An antibody interface with a bacterial acylphosphatase

A patch of protein crowded with charged side chains is already well served by water, and a binder must compensate every polar group it buries there. This site on a bacterial acylphosphatase poses that problem across a helix, a neighboring strand and its flanking loops, where charged and hydrophobic residues lie side by side. The binder is an antibody Fv, numbered sequentially along each chain. All structures and binding effects described here come from prediction, with no laboratory measurement behind them.

Target sequence: MEDNTKIKVIISGRVQGVFYRAHTKDEADRLDIKGYVKNLPNGCVEAVFQGQAKAVSQMTDWCRKGPGAARVDHVLAEKIKKLSEYKDFEIRY

Starting antibody: VH: EVQLVQSGAEVKKPGESLRISCKGSGYTFTNSWIEWVRQMPGKGLEWMGDIRLSNSYATYSPSFQGHVTISADKSISTAYLQWSSLKASDTAMYYCARLGPLYTNSFEYWGQGTLVTVSS VL: DIVMTQTPLSLPVTPGEPASISCKSSQSLAYNEDVEDNLTWYLQKPGQSPQLLIYWAEDRASGVPDRFSGSGSGTDFTLKISRVEAEDVGVYYCQNTASLPFTFGQGTKLEIK

In silico complex, binder last:
Amino acid sequence: MEDNTKIKVIISGRVQGVFYRAHTKDEADRLDIKGYVKNLPNGCVEAVFQGQAKAVSQMTDWCRKGPGAARVDHVLAEKIKKLSEYKDFEIRY
Amino acid sequence: EVQLVQSGAEVKKPGESLRISCKGSGYTFTNSWIEWVRQMPGKGLEWMGDIRLSNSYATYSPSFQGHVTISADKSISTAYLQWSSLKASDTAMYYCARLGPLYTNSFEYWGQGTLVTVSS
Amino acid sequence: DIVMTQTPLSLPVTPGEPASISCKSSQSLAYNEDVEDNLTWYLQKPGQSPQLLIYWAEDRASGVPDRFSGSGSGTDFTLKISRVEAEDVGVYYCQNTASLPFTFGQGTKLEIK
């Protein structure tokens, strides 16, 4: 499938140590999204979502909710210009 | 269709309290953030802060921190903007807005505005 | 806070002619060369709520005519109207949507002269 969009998000709040990355991967796989999710040293979570525009929109919308244990304060989205291919969606450390 | 419907215009005196509302309808809003924007008479737009409806977590622009309270009732998809003691300088149009499913930080949907007039 | 500065603040235009509005940010609205500049444009027509025109500096929102175009990068952005129509009258705002707080420019009032 030809990639339609690639978005980077920075998720702030109580989002580390609550299985945020694992749930993000589950949802990304369900939506056929490639990219990654990782914890940042500042306590935020960073993710990249690559896929069809509708799927990426749904994924970003999910990030604003997060898993039940998380408290999402804000999600900041950035469109990525650079065209690169991700084979799957991975959790990065 | 996505709609944000705000409460009606208000005429108040200094020192009175006020709570105005913004009710969302249409597509699923329970995971949404509602943004509040002030427009003083003849002036531009000012971002005041926002709230995540699902958990009522509010963030504020530094300029508005401590001056207003943003709250929500997720069971009726409604956000609130509240003053405990209005000042004449609070006279303004107040808009609510929502980040869209465009996966952007842009304000895609806007309420019709609530005019608040505070005068002696 | 990122300060957004628009010029001009008032823009009288003859119908059918082009218009151009500048927006400058006090800090870059792009994290690096690999991301789009997160700059948003709105139009507030007389007596109406603002409406989204352009997001990510260059992408037109749904239903926005192609006579509207956004450009620029880093700290310097431009909104252009290739051929102004009477319905384009109103106040144009740029907004930092890259980081909190989401500050607006002062607005540019476009009028028919």

Initially, the heavy chain meets the target around R64 and V72 to H74, while the light chain follows L76 to K82. Each design is made from, and compared with, the best so far, called the working design.

The first design, heavy-chain Y103->H + light-chain V35->T, is predicted to bind worse. The tyrosine rests on target I7 and S57, and the valine on I80. Both replacements are more polar, which may weaken those contacts, but the variant has no reliable pose to inspect.

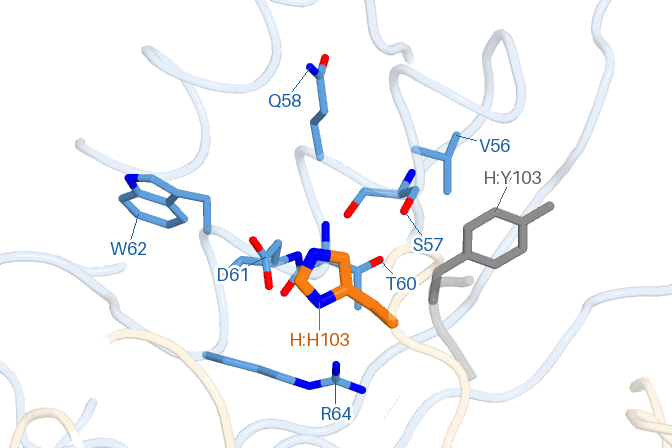
Heavy-chain Y103->H overlaid on the earlier pose near target S57 and T60, with the old side chain gray, the new one orange and target residues blue. These views use one predicted model apiece and draw its polar contacts as dashes; the text counts only contacts that most of the models share.

For heavy-chain R52->L + light-chain W56->P, the predicted effect is negative. The arginine hydrogen-bonds to the backbone of target R64 and V72, and the tryptophan lies against K79. A leucine side chain cannot make those bonds and proline offers much less surface, although the uncertain pose leaves either explanation open.

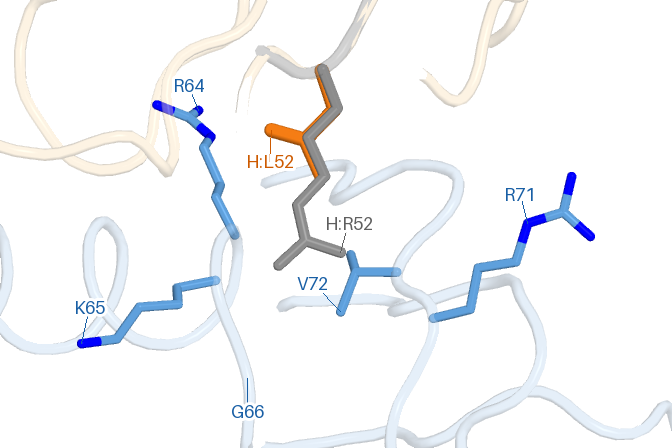
Heavy-chain R52->L superimposed on the earlier pose beside target R64 and V72.

Light-chain V35->L alone is disfavored by the calculation. Valine contacts target I80, and the leucine variant cannot be placed with confidence. Since both side chains are hydrophobic, shape probably matters here.

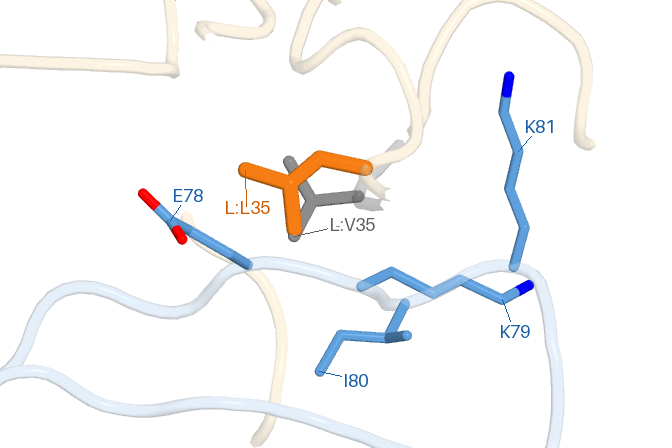
Light-chain V35->L with target E78 to K81.

With heavy-chain N31->Y + light-chain W56->S, predicted binding is weaker. A bulky ring replaces the asparagine beside target K65, and the large ring against K79 is removed. No dependable pose emerges to separate these effects.

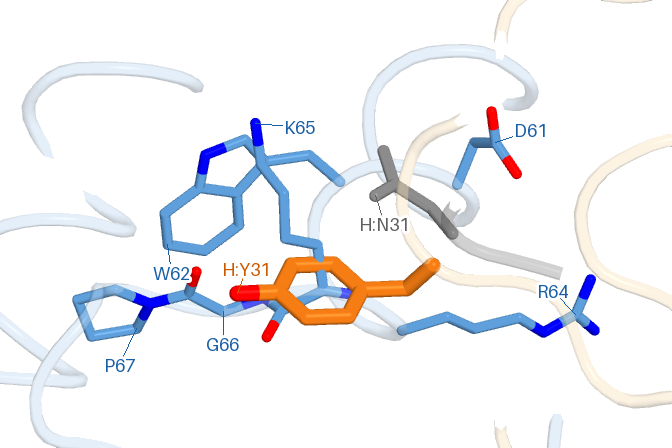
Heavy-chain N31->Y overlaid on the earlier pose near target D61, R64 and K65.

Heavy-chain W33->K + light-chain V35->R is predicted to bind worse. The original residues contact target R64, D73 and H74, and I80, respectively. Adding positive charges near a target rich in arginine and lysine could be costly, but the variant's placement is unresolved.

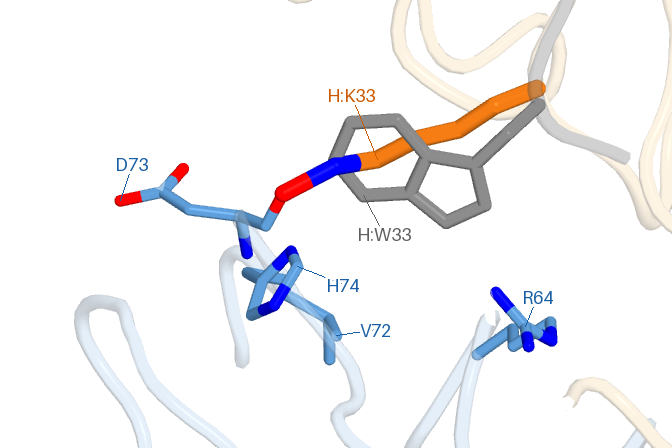
Heavy-chain W33->K beside target R64, D73 and H74.

The calculation disfavors heavy-chain Y57->F + L102->G. The tyrosine lying against target D73 loses its hydroxyl, and the leucine grazing S57 loses its whole side chain. Glycine may loosen the CDR-H3 loop, though the pose is too uncertain to tell.

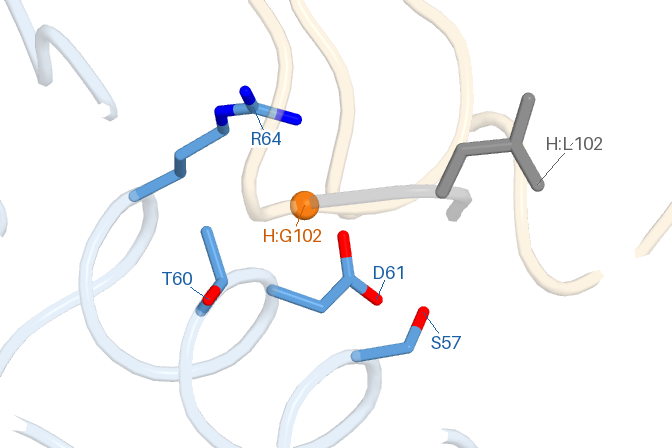
Heavy-chain L102->G superimposed on the earlier pose near target S57 and T60.

Heavy-chain R52->N + L102->I has a positive predicted effect and becomes the working design. Asparagine gives up arginine's packing against target V72 but preserves the hydrogen bonds to the R64 and V72 backbone. A neutral amide may do this job without the cost of bringing a positive charge near R64. Isoleucine, like leucine, only brushes target S57, and heavy-chain T59 gains contact with H74. Neither substitution can be credited separately.

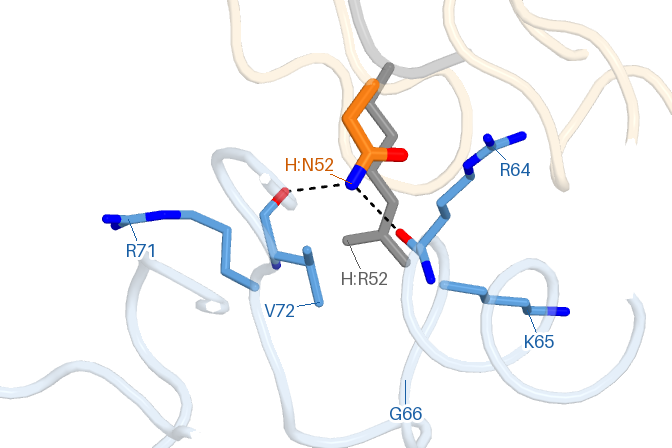
Heavy-chain R52->N beside target R64 and V72.

Light-chain E36->V is predicted to bind better and is carried forward. Both residues form a backbone-to-backbone hydrogen bond with target K79 and lie against K79 and K81, so the contacts alone do not explain the gain. Valine may suit the hydrocarbon stems of these lysines, and its branched shape favors an extended backbone. A neighboring lysine does not always call for an acid.

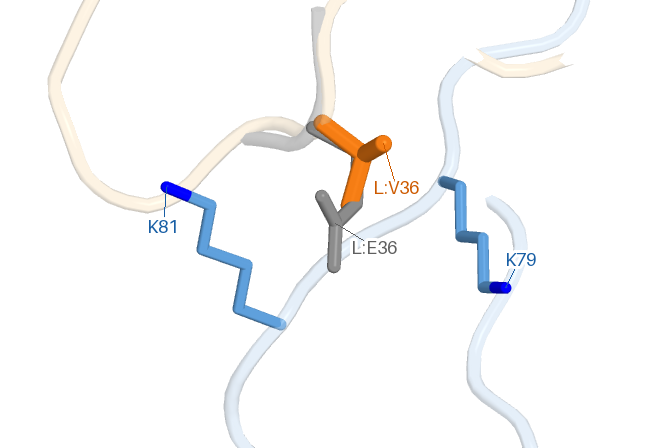
Light-chain E36->V between target K79 and K81.

For heavy-chain W33->Y + N52->D + P101->Y, predicted binding is much weaker. Tyrosine 33 keeps contact with target H74 and bonds to the V75 backbone, but loses R64, V72 and D73. Aspartate trades the asparagine's backbone bonds for a salt bridge with R64, and position 101 loses its backbone bond to target S57. Heavy-chain contacts with R71 and light-chain contacts with E78 also recede. The new salt bridge apparently cannot offset these losses.

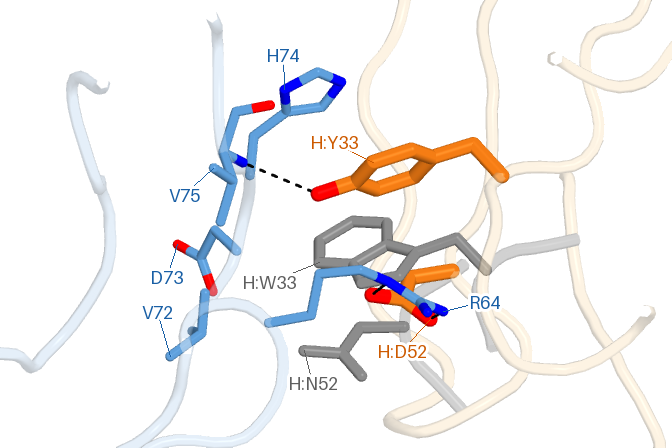
Heavy-chain W33->Y + N52->D with target R64 and V72 to V75.

Heavy-chain W33->N + Y57->H is favored by the calculation and becomes the working design. Asparagine only skims target R64 and H74, abandoning the tryptophan's broad contact. Histidine retains the tyrosine's packing on R71 and D73 and adds a hydrogen bond to D73. Heavy-chain N31 and S54 also gain hydrogen bonds with target R64, while some packing elsewhere is lost. Together, the smaller residues may let polar groups approach more closely.

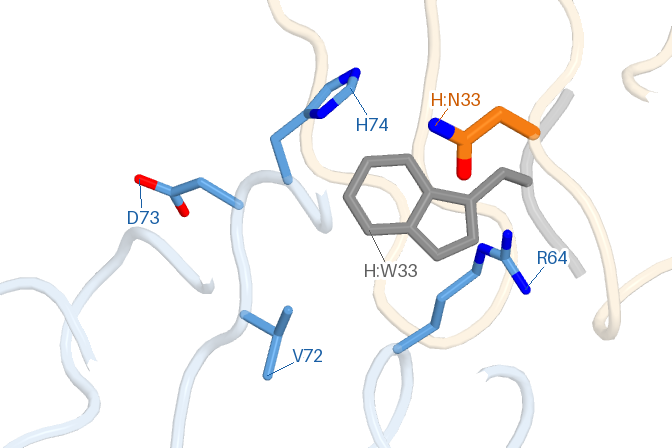
Heavy-chain W33->N beside target R64 and V72 to H74.

Heavy-chain Y103->F + N105->S leaves predicted binding about the same and is not adopted. Phenylalanine keeps the tyrosine's contacts with target I7, A53 and S57, exchanging T5 for V56 and T60. Serine loses the asparagine's bond to the A77 backbone. The effects may cancel, or both may be small.

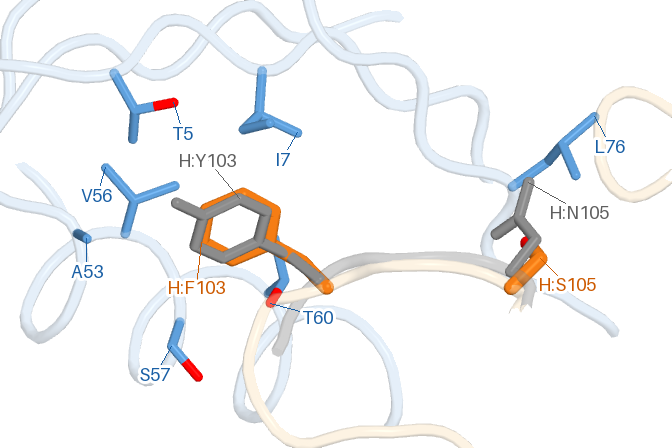
Heavy-chain Y103->F + N105->S with target I7, S57, T60 and L76.

The predicted effect of heavy-chain D50->E + N105->F is strongly negative. The longer glutamate loses aspartate's hydrogen bond to target H74, and phenylalanine cannot replace the bond to the A77 backbone. Heavy-chain T59 and light-chain F102 also lose contact with target H74 and L76, despite gains elsewhere. Keeping the charge at position 50 seems insufficient without the appropriate reach.

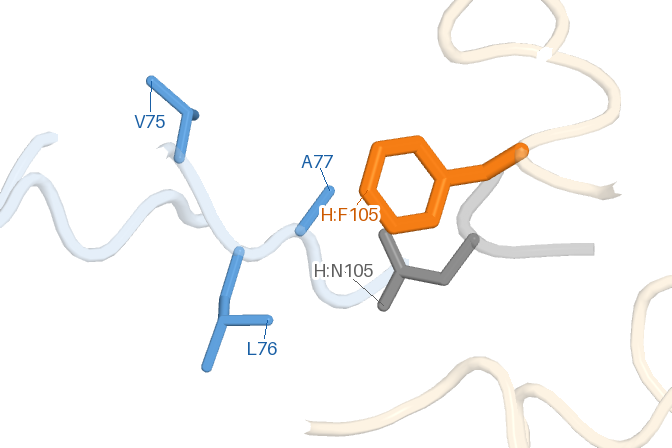
Heavy-chain N105->F beside target V75, L76 and A77.

Light-chain V36->M + W56->Q is predicted to bind far worse. Methionine still touches target K81 but loses both the packing and the backbone bond with K79, which glutamine only grazes in place of the tryptophan. Heavy-chain contacts with target R64 and S57 diminish too. Releasing K79 from both residues at once plausibly unsettles the wider interface.

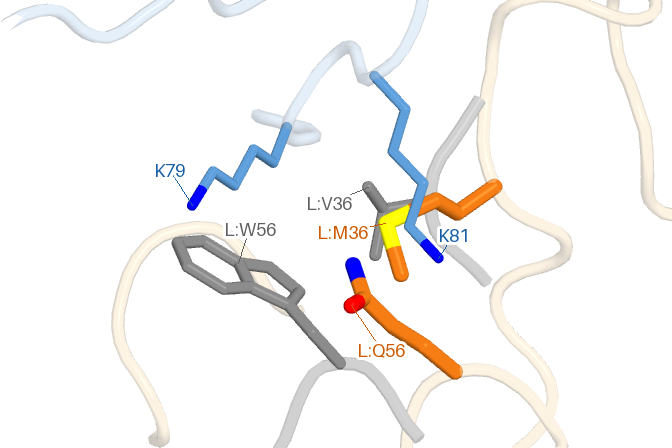
Light-chain V36->M + W56->Q with target K79 and K81.

With heavy-chain H57->Y + L99->F + N105->Q, predicted binding is weaker. Tyrosine keeps the contacts with target R71 and D73 but lacks histidine's hydrogen bond. Phenylalanine, like leucine, makes only glancing contact, while glutamine preserves the A77 backbone bond and adds packing on L76 and A77. The lost D73 bond is a possible cause, since packing otherwise increases.

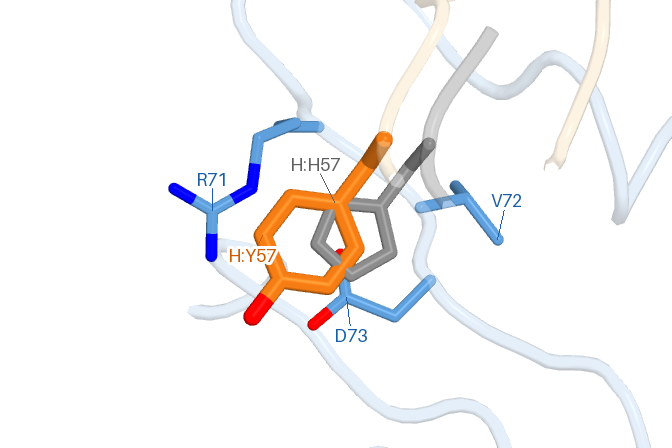
Heavy-chain H57->Y beside target R71, V72 and D73.

Light-chain S99->W is disfavored by the calculation. Despite its size, tryptophan does no more than serine to engage target L76, and heavy-chain S54 loses its bond to the R64 backbone. The added bulk may shift the antibody without supplying useful contact.

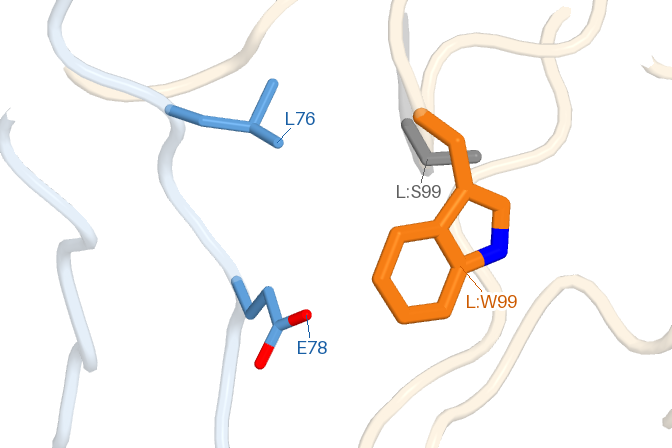
Light-chain S99->W near target L76 and E78.

Heavy-chain L53->P + light-chain N32->D is predicted to bind better and is carried forward. Neither position touches the target consistently, before or after. Yet heavy-chain N31 gains hydrogen bonds to target D61 and K65, and light-chain D34 gains contact with I80, while heavy-chain T59 leaves H74. The benefit is presumably indirect: proline may stiffen its loop, or aspartate may complement the target's lysines from a distance.

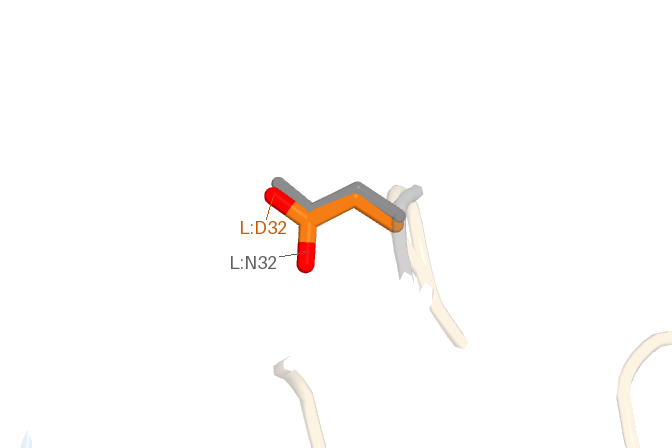
Light-chain N32->D, with no target residue near enough to be drawn.

For heavy-chain L99->F + Y103->A + light-chain D34->Q, the predicted effect is positive, and all three enter the working design. Phenylalanine reaches target L76, where leucine had no steady contact. Alanine gives up the tyrosine's whole patch around I7 and S57, and glutamine keeps the backbone bond with K81 while releasing I80 and K82. Heavy-chain N33 now bonds to the target D73 backbone, and heavy-chain D50 packs against H74. Shedding peripheral contacts may let the center fit better. L99->F also appeared in a disfavored design, so its value may depend on its neighbors.

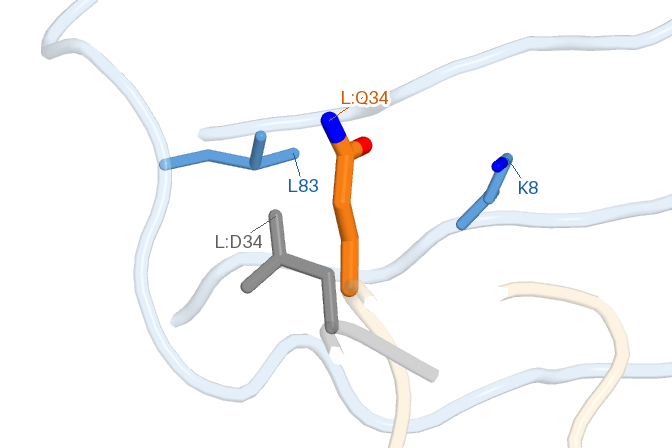
Light-chain D34->Q near target K8 and L83, with the old binder overlaid on the new pose.

Heavy-chain D50->G + light-chain V35->I gives much weaker predicted binding. Glycine loses aspartate's contacts with target H74, although heavy-chain N33 and E35 form hydrogen bonds to it instead. Isoleucine retains only E78 from the valine's contact with target E78, K79 and I80. Either loss could be responsible, and both agree with earlier substitutions at these positions.

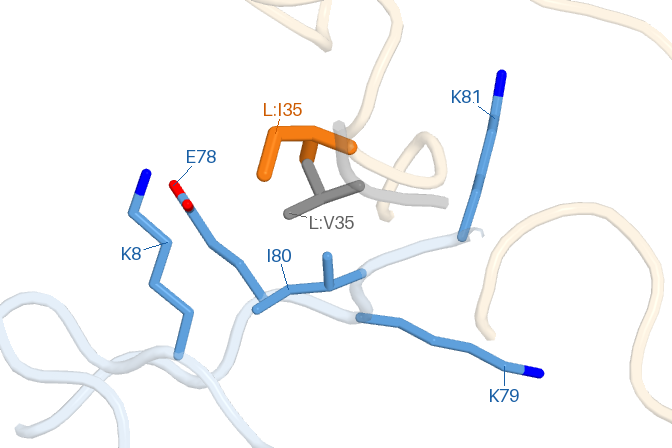
Light-chain V35->I with target K8 and E78 to K81.

The best design overall carries heavy-chain W33->N + R52->N + L53->P + Y57->H + L99->F + L102->I + Y103->A and light-chain N32->D + D34->Q + E36->V. It is predicted to bind far better than the starting antibody, with a confidently modelled interface.

Final antibody: VH: EVQLVQSGAEVKKPGESLRISCKGSGYTFTNSNIEWVRQMPGKGLEWMGDINPSNSHATYSPSFQGHVTISADKSISTAYLQWSSLKASDTAMYYCARFGPIATNSFEYWGQGTLVTVSS VL: DIVMTQTPLSLPVTPGEPASISCKSSQSLAYDEQVVDNLTWYLQKPGQSPQLLIYWAEDRASGVPDRFSGSGSGTDFTLKISRVEAEDVGVYYCQNTASLPFTFGQGTKLEIK

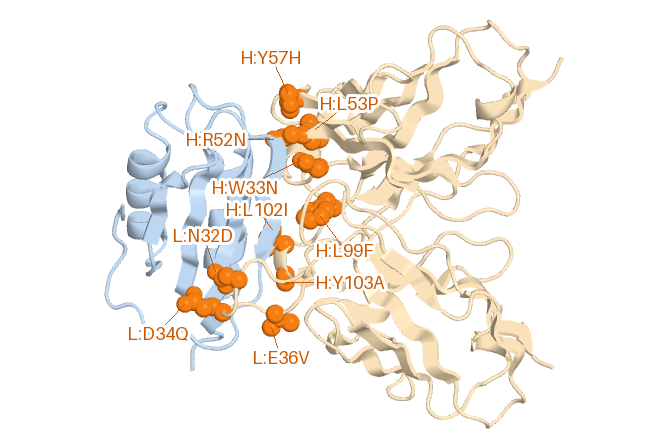
The final complex, with the target pale blue, the antibody pale orange and side chains that differ from the start shown as orange spheres.

Around the target's helix and the start of its strand, the predictions favor compact polar side chains. Heavy-chain N31 bonds to target D61 and K65, N52 to the R64 and V72 backbone, N33 and H57 to D73, and D50 to H74. Farther along, heavy-chain N105 and light-chain N38 bond to the target A77 backbone. Hydrophobic residues cover the nonpolar surface: heavy-chain I102 against target I7, T60, V75 and A77, and heavy-chain F99 with light-chain F102 against L76. Along target E78 to K81, the favored arrangement is backbone pairing through light-chain positions 34 and 36, valines at 35 and 36, and W56 against K79, whose charge is met by light-chain D59.

The predictions argue against replacing light-chain V35, even with a similar residue, and against added bulk at light-chain position 99. With less certainty, because the substitutions came in combination, they disfavor altering heavy-chain D50 or light-chain W56, or trading the backbone bonds of heavy-chain N52 for a salt bridge. Large aromatic rings at heavy-chain positions 33 and 103 appear dispensable when well-placed hydrogen bonds and close-fitting hydrophobic residues hold the strand.